# Editing a minibinder against a Synchytrium UspA domain-containing protein

A tyrosine projected from a helix of the target, a UspA domain-containing protein from Synchytrium, close to a strand with backbone groups available for pairing. A 64-residue minibinder was modelled across this site. Every structure and binding outcome described here was computed, not measured.

Target sequence: MASINVSTSALPVPSPKQRANKTVLMGLDESRHSSAALQWVFDYLLVSGDKLVVVTVIDKESERESTTSRVKTLLRAAYEAEGIAVSMGTRVVVSNNAGQAIASQAEEVKPAFLVLSSAGKSHVEGLLVGSVSQYCIKNVQDCPVIIARMTKKDELTDSAGNVGSERKSPSWF

Starting binder: RTAEEERLSRPPTEEEHAAQIAEYNALQRQIEAIKRAGGESPAGKAEIQRLMEQQFELLFYQEN

In silico complex, binder last:
Amino acid sequence: MASINVSTSALPVPSPKQRANKTVLMGLDESRHSSAALQWVFDYLLVSGDKLVVVTVIDKESERESTTSRVKTLLRAAYEAEGIAVSMGTRVVVSNNAGQAIASQAEEVKPAFLVLSSAGKSHVEGLLVGSVSQYCIKNVQDCPVIIARMTKKDELTDSAGNVGSERKSPSWF
Amino acid sequence: RTAEEERLSRPPTEEEHAAQIAEYNALQRQIEAIKRAGGESPAGKAEIQRLMEQQFELLFYQEN
Repeated sequence: MASINVSTSALPVPSPKQRANKTVLMGLDESRHSSAALQWVFDYLLVSGDKLVVVTVIDKESERESTTSRVKTLLRAAYEAEGIAVSMGTRVVVSNNAGQAIASQAEEVKPAFLVLSSAGKSHVEGLLVGSVSQYCIKNVQDCPVIIARMTKKDELTDSAGNVGSERKSPSWF
Repeated sequence: RTAEEERLSRPPTEEEHAAQIAEYNALQRQIEAIKRAGGESPAGKAEIQRLMEQQFELLFYQEN
């Protein structure tokens, strides 16, 4: 006797991502905004069993070894603050077009998320996202793109342990 | 290049990743045991730091 009824398999609604064994790709330019975004990724996005790949774009091949060493140091610091079992890979890419290089890495890696910090090394005060982030938002379409924007409030709290000033503007965290 | 250097030049396979997690957890148990036994001493802190460095090196790789 067949025990099956009408096939109404009500598969559970998948949870967003299953939360483990995902790959996160992050563009890292060694600015303090990128360092803060890296810490945020470890604090809030990664869980044990995940994989993190960090892409840093450099102008000259001669910078590869020193850049890799500095990125390893940044990763160690963020790792030690959280202590989770996350595989951590680095990619250093020589290119004069960081947006294209990062988008190409996202196409190759096929991560669950691409993370970028806002503006990176410098920016016009209070403005939107930098050109690398704008390019990736437009051109990376196979995964969500997360823009980790450090506000002055968060930055002052991290640096000094105090809130720098109160504001009534919307805040994004 | 040695086999270990070659392995660290690419992402781990799924089997390697699972083994790395298991080894990470074994190191973590050692760290917790030191903390329970008074890990605040200078010797305890140094050993915890050494084990955490082992955990990091286990999980880190670099691609060219």

The binder's second helix reached target K51 and the loop around G83, while its third faced the target helix bearing that tyrosine, Y79. Its terminal strand paired with target M88 and T90. Each candidate was made from the working design, the best up to that point, and compared with it. Edits always refer to binder positions.

## Y61->F

Y61->F, compared with the starting design, was predicted to reduce affinity sharply. Phenylalanine kept the strand's backbone hydrogen bonds to target M88 and T90, still lay against M88 and G89, and added contact with S87. The edit removed only a hydroxyl, and the contacts did not explain why that cost so much. Tyrosine was retained.

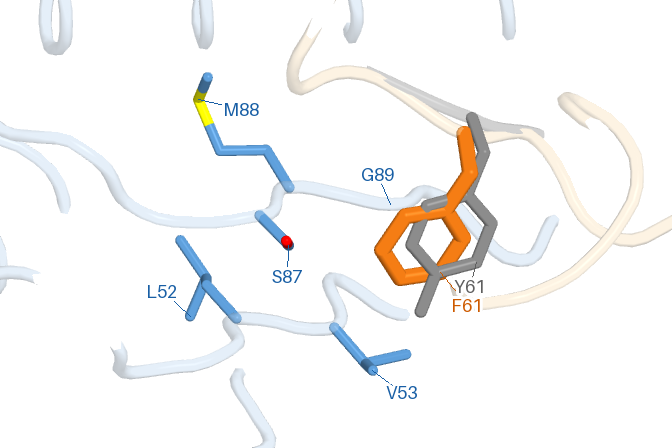
Y61->F beside target S87, M88 and G89, with the old side chain gray, the new one orange and the target's residues blue. Throughout, dashed lines are the polar contacts of just the one model drawn; the text counts only contacts that most of the models share.

## H17->F

H17->F was predicted to bind more strongly and became the working design. On the second helix, histidine had hydrogen-bonded to the backbone of target G49 and rested against K51. Phenylalanine gave up that bond but spread across G49, K51, V86 and S87, while binder I21 lost touch with target A85. Broader coverage by a nonpolar ring probably outweighed these losses.

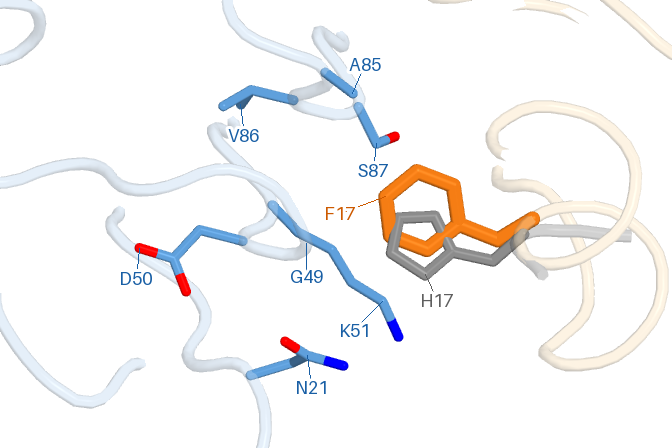
H17->F among target G49, K51, V86 and S87.

## E15->A

In simulations of the complex, the E15->A variant was predicted to bind as favorably as the working design. Neither side chain made lasting contact with the target from this second-helix position, so the charge appeared dispensable. The edit was not kept.

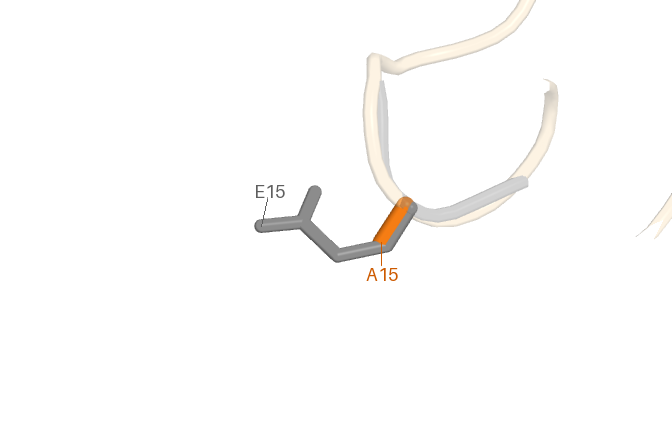
E15->A, with no target residue near enough to draw.

## E40->K

The model suggested that E40->K left affinity where it was. This loop position engaged the target with neither glutamate nor lysine, which probably explained why reversing its charge mattered so little. Glutamate stayed.

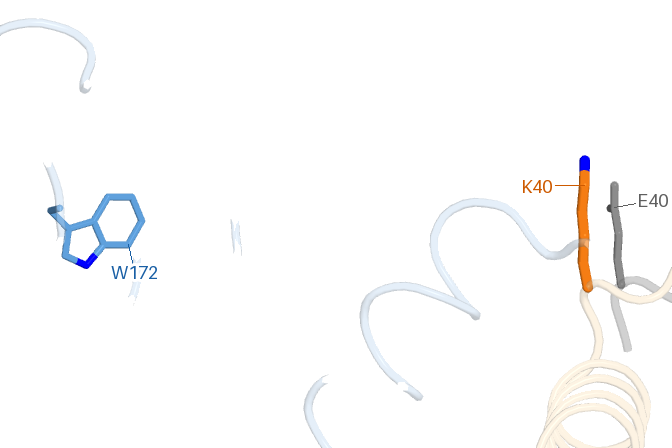
E40->K with target W172.

## Q49->F

Q49->F was predicted to preserve affinity. Glutamine on the third helix had only grazed target E80, and phenylalanine found no stable partner. A nonpolar ring apparently offered nothing without a surface to cover, and the candidate was set aside.

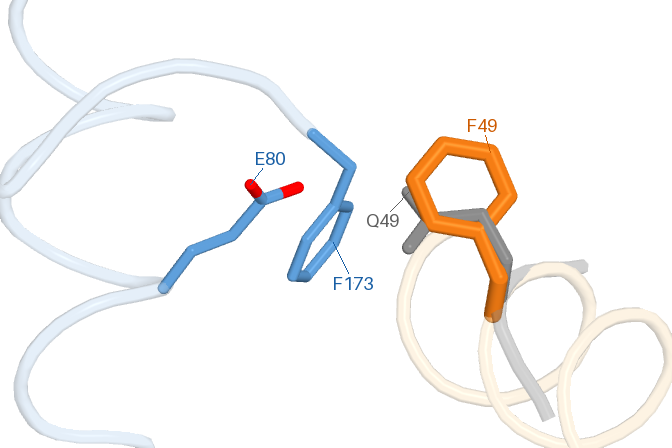
Q49->F with target E80 and F173.

## E53->S + E63->V

E53->S + E63->V came out equivalent to the working design in predicted binding. Serine on the third helix gained a hydrogen bond to target R76. Valine in the strand lost the salt bridge to target R91 but still touched that residue and paired with the T90 backbone. The changes may have been individually minor or may have cancelled; neither was kept.

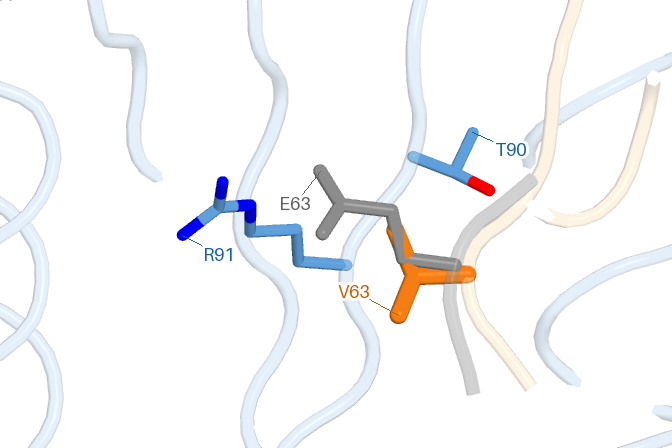
E63->V beside target T90 and R91.

## Q49->Y + Y61->N

In simulations, the Q49->Y + Y61->N variant was predicted to bind far less favorably and was rejected. Tyrosine at 49 made no persistent contact. Asparagine at 61 kept the backbone pairing and hydrogen-bonded to target S87, but no longer covered M88 and G89; binder F60 also lost contact with M88. The earlier single edits made position 61 the likelier cause, although this pair could not establish it.

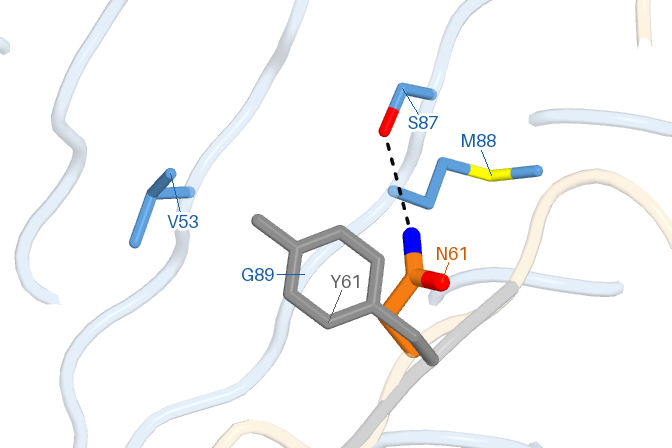
Y61->N near target S87, M88 and G89.

## P12->S + E63->V

The model suggested that P12->S + E63->V left affinity far lower, and the pair was discarded. Valine again lost the salt bridge to target R91. The loop proline had brushed target S87, whereas serine did not, and binder F17 and Y24 lost contact with target S87 and I84, respectively. Since E63->V had been tolerated with another partner, suspicion fell on replacing proline, whose rigidity may have helped position the second helix.

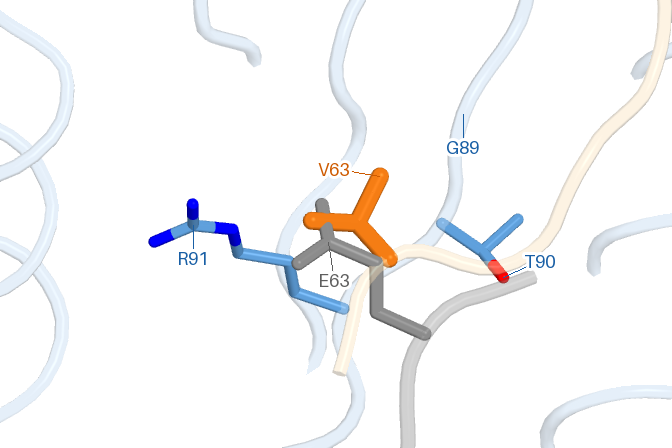
E63->V alongside target G89, T90 and R91.

## I48->M + M52->Q

I48->M + M52->Q was predicted to maintain affinity and was not adopted. On the third helix, position 48 stayed clear of the target, and position 52 only skimmed target Y79 with either side chain. Binder Y24 lost its contact with Y79 at no evident net cost.

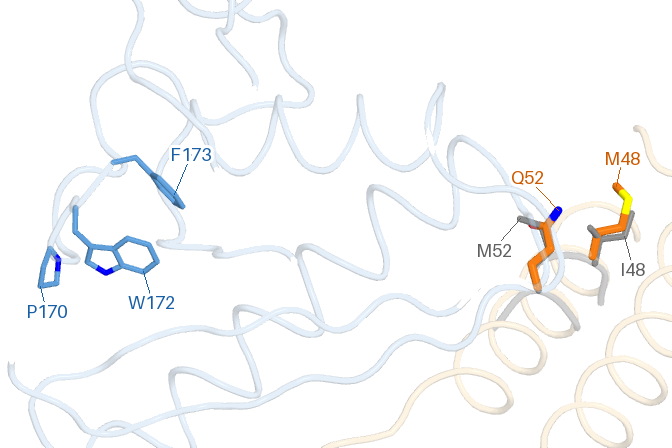
I48->M + M52->Q with target P170, W172 and F173.

## F60->H + Q62->N

Predicted binding for F60->H + Q62->N matched the working design, which stayed in place. Phenylalanine in the strand had nestled among target K72, L75, M88 and T90. Histidine lost L75 but hydrogen-bonded to T90, perhaps in compensation. The shorter asparagine at 62 loosened the contact with target T68.

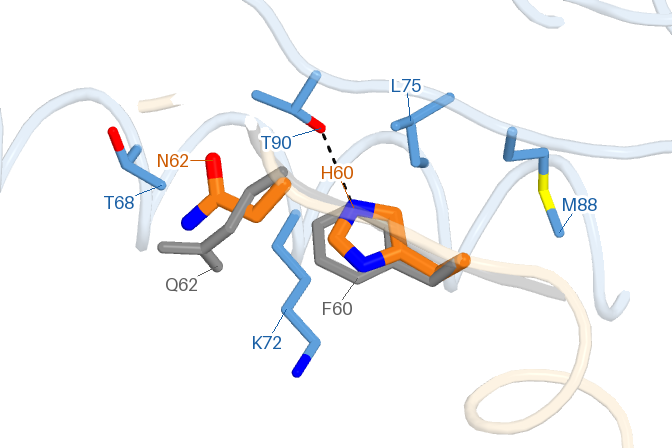
F60->H + Q62->N among target T68, K72, L75, M88 and T90.

## Q55->H + F60->Y

In simulations, the Q55->H + F60->Y variant was predicted to bind less favorably and was dropped. Histidine on the third helix turned a glancing contact with target Y79 into packing and a hydrogen bond, while binder Y24 lost contact with Y79. Tyrosine at 60 kept phenylalanine's neighbors and added a hydrogen bond to target T90. These richer contacts did not account for the decline, and neither edit could be singled out.

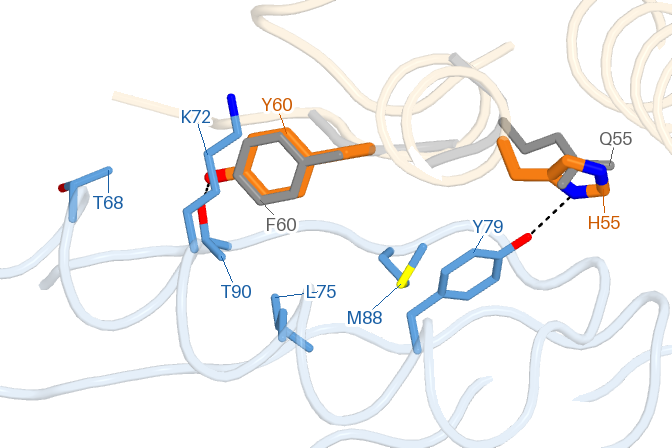
Q55->H + F60->Y near target K72, L75, Y79, M88 and T90.

## K35->R + E63->F

The model suggested that K35->R + E63->F lowered affinity, so neither was kept. Position 35 on the second helix remained out of contact. Phenylalanine at 63 lay against target V53, T90 and R91 but lost the R91 salt bridge, and binder F60 lost contact with target M88. Valine had been tolerated once without that bridge, so the ring's bulk may have contributed, though it was never tested alone.

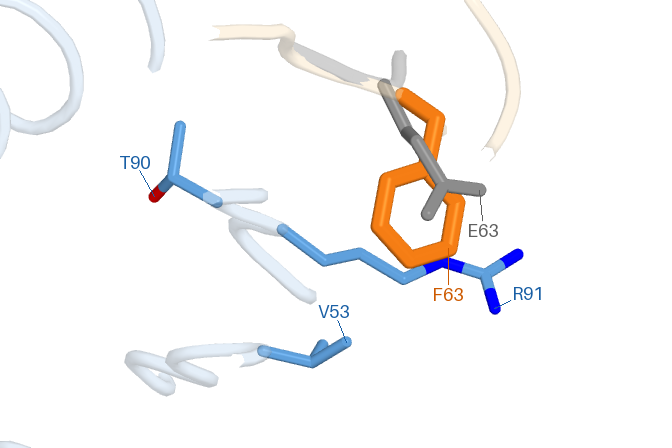
E63->F against target V53, T90 and R91.

## L8->K + Y24->H

L8->K + Y24->H was predicted to enhance affinity and became the working design, carrying F17 forward. Position 8 on the first helix had no sustained target contact before or after. On the second helix, histidine at 24 kept tyrosine's hydrogen bond to the target G83 backbone and its contact with A85, gave up I84, and exchanged packing against Y79 for a hydrogen bond. Binder I21 regained contact with target A85. The smaller polar ring may have fitted well here, but the gain belonged to the pair.

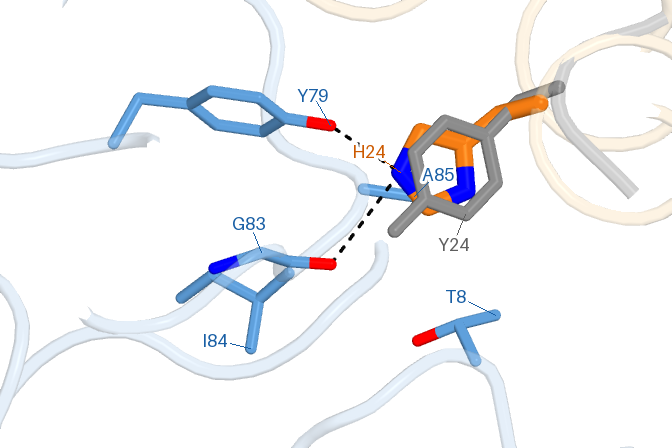
Y24->H beside target Y79, G83, I84 and A85.

## R1->L

R1->L was equivalent to the new working design in predicted binding and was passed over. The binder's first residue did not engage the target in either form. Binder F60 lost contact with target M88, suggesting that this contact could lapse without a penalty.

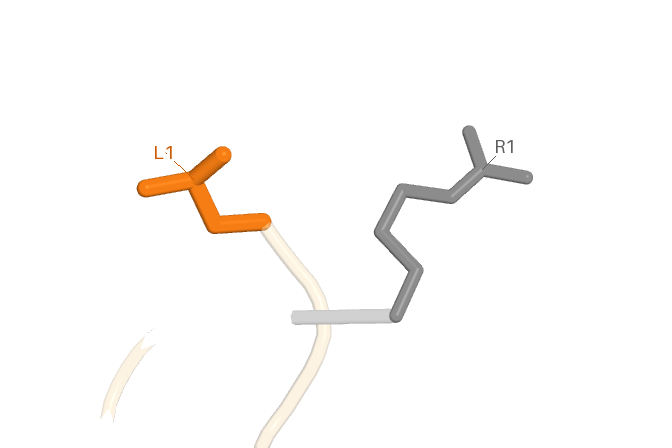
R1->L, with the old binder laid onto the new pose and no target residue close enough to draw.

## H24->F + E53->D

In simulations, the H24->F + E53->D variant was predicted to bind as favorably as the working design, which was retained. Phenylalanine replaced histidine's hydrogen bonds with packing across target Y79, G83, I84 and A85. Aspartate formed a salt bridge with target R76 but sat near the like-charged E80, so attraction and repulsion may have balanced.

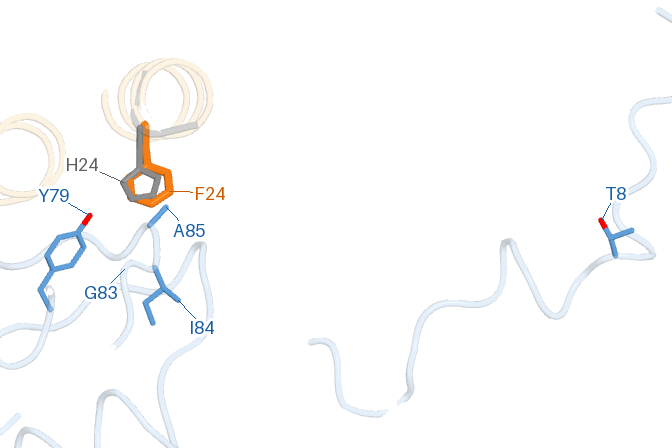
H24->F beside target Y79, G83, I84 and A85.

## I21->F + Q62->F

The model suggested that I21->F + Q62->F left affinity much lower, and the candidate was rejected. Phenylalanine at 21 extended beyond target A85 to S48 and G49, while binder F17 lost contact with target D50 and binder H24 lost its bond to G83. Phenylalanine at 62 left target T68 and scarcely reached T90. Crowding along the second helix was plausible, but either edit could have been responsible.

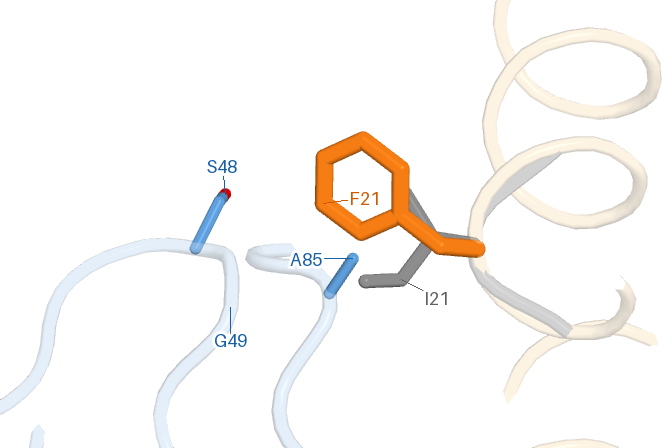
I21->F near target S48, G49 and A85.

## H24->F + L59->M

H24->F + L59->M was predicted to preserve affinity and was not carried forward. Phenylalanine again traded hydrogen bonds for nonpolar contact, suggesting that position 24 accepted either kind of ring. Methionine, at the end of the third helix, kept leucine's backbone bond to target M88 and its contacts with A85 and V86, but its side chain no longer rested against Y79 or M88.

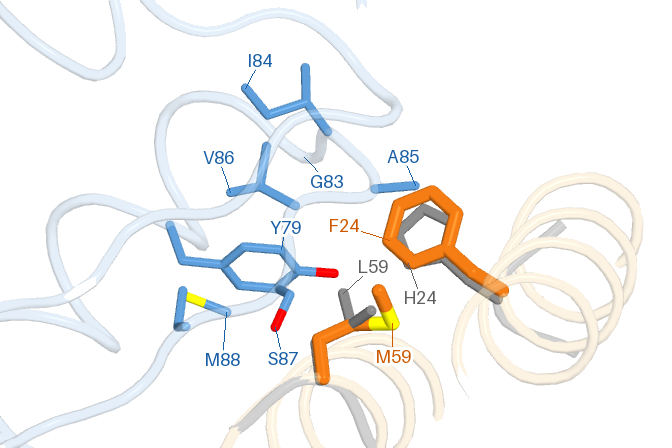
H24->F + L59->M near target Y79, I84, A85, V86 and M88.

## F56->A + Y61->V

F56->A + Y61->V was predicted to bind far more weakly and was discarded. The complex could not be modelled reliably, so its new contacts were unknown. From the third helix, F56 had covered target K72, L75, R76, Y79 and M88, while Y61 had lain over M88 and G89. Removing both rings probably stripped away too much packing, though their shares could not be separated.

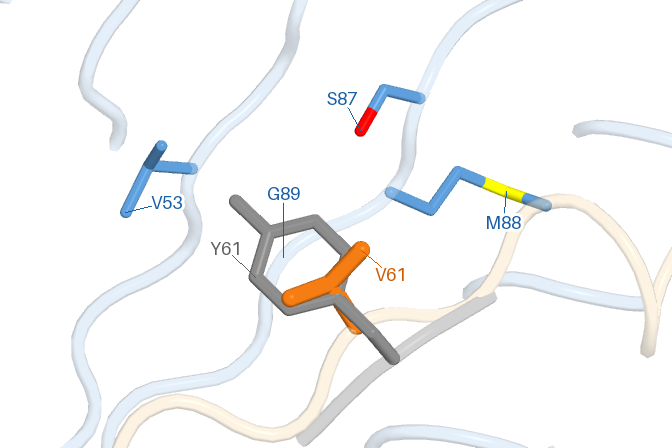
Y61->V with target V53, S87, M88 and G89.

## E32->D + E57->R

In simulations, the E32->D + E57->R variant was predicted to bind as favorably as the working design and was not adopted. Position 32 on the second helix remained uninvolved. Arginine at 57, on the third helix, abolished the salt bridges to target K72 and R76 and formed no lasting replacement. Those bridges perhaps contributed little, as is common when water competes for charged groups.

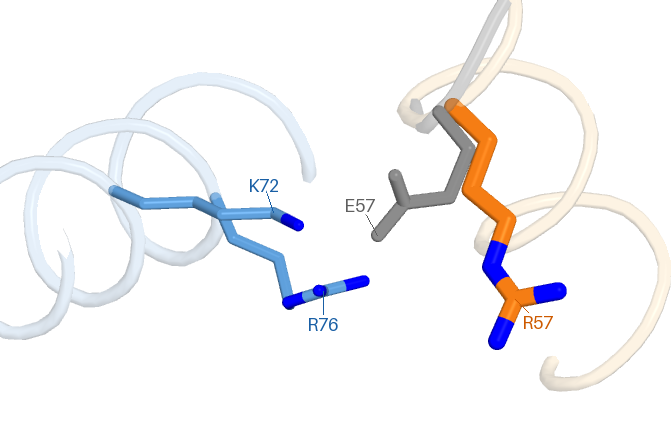
E57->R near target K72 and R76.

## The resulting design

The best design carried L8->K + H17->F + Y24->H. It was predicted to bind far better than the start, with a confidently modelled interface.

Final binder: RTAEEERKSRPPTEEEFAAQIAEHNALQRQIEAIKRAGGESPAGKAEIQRLMEQQFELLFYQEN

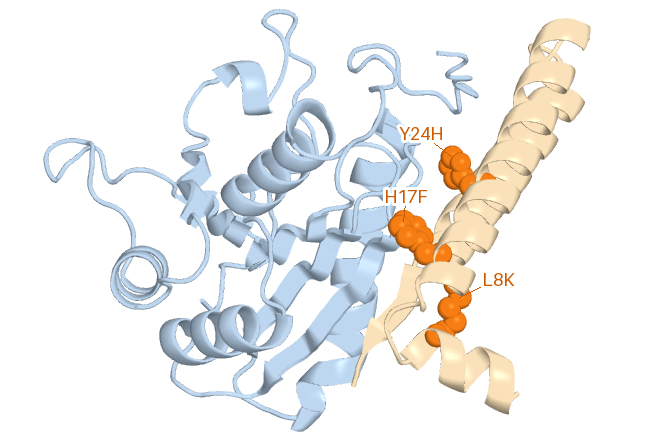
The whole final complex, with the target pale blue, the binder pale orange and side chains that differ from the start as orange spheres.

## What the predictions favored

The predictions favored a binder strand paired with the backbone of target M88 and T90, with tyrosine at binder position 61; every candidate that replaced it fared far worse. Binder F56, L59 and F60 supplied nonpolar cover around target L75, Y79 and M88, although methionine at 59 and histidine at 60 were tolerated in paired edits. On the second helix, phenylalanine at 17 gave the only gain traced to a single edit, apparently by covering the patch around target K51 and V86. Position 24 suited histidine or phenylalanine beside target Y79 and A85.

The modelled results argued against losing binder P12, shrinking F56, placing phenylalanine at 21, 62 or 63, or combining histidine at 55 with tyrosine at 60, though all these warnings came from paired edits. Salt bridges to target K72, R76 and R91 appeared negotiable, and added hydrogen bonds did not reliably help. Overall, the predictions favored well-fitted rings around an intact strand pairing.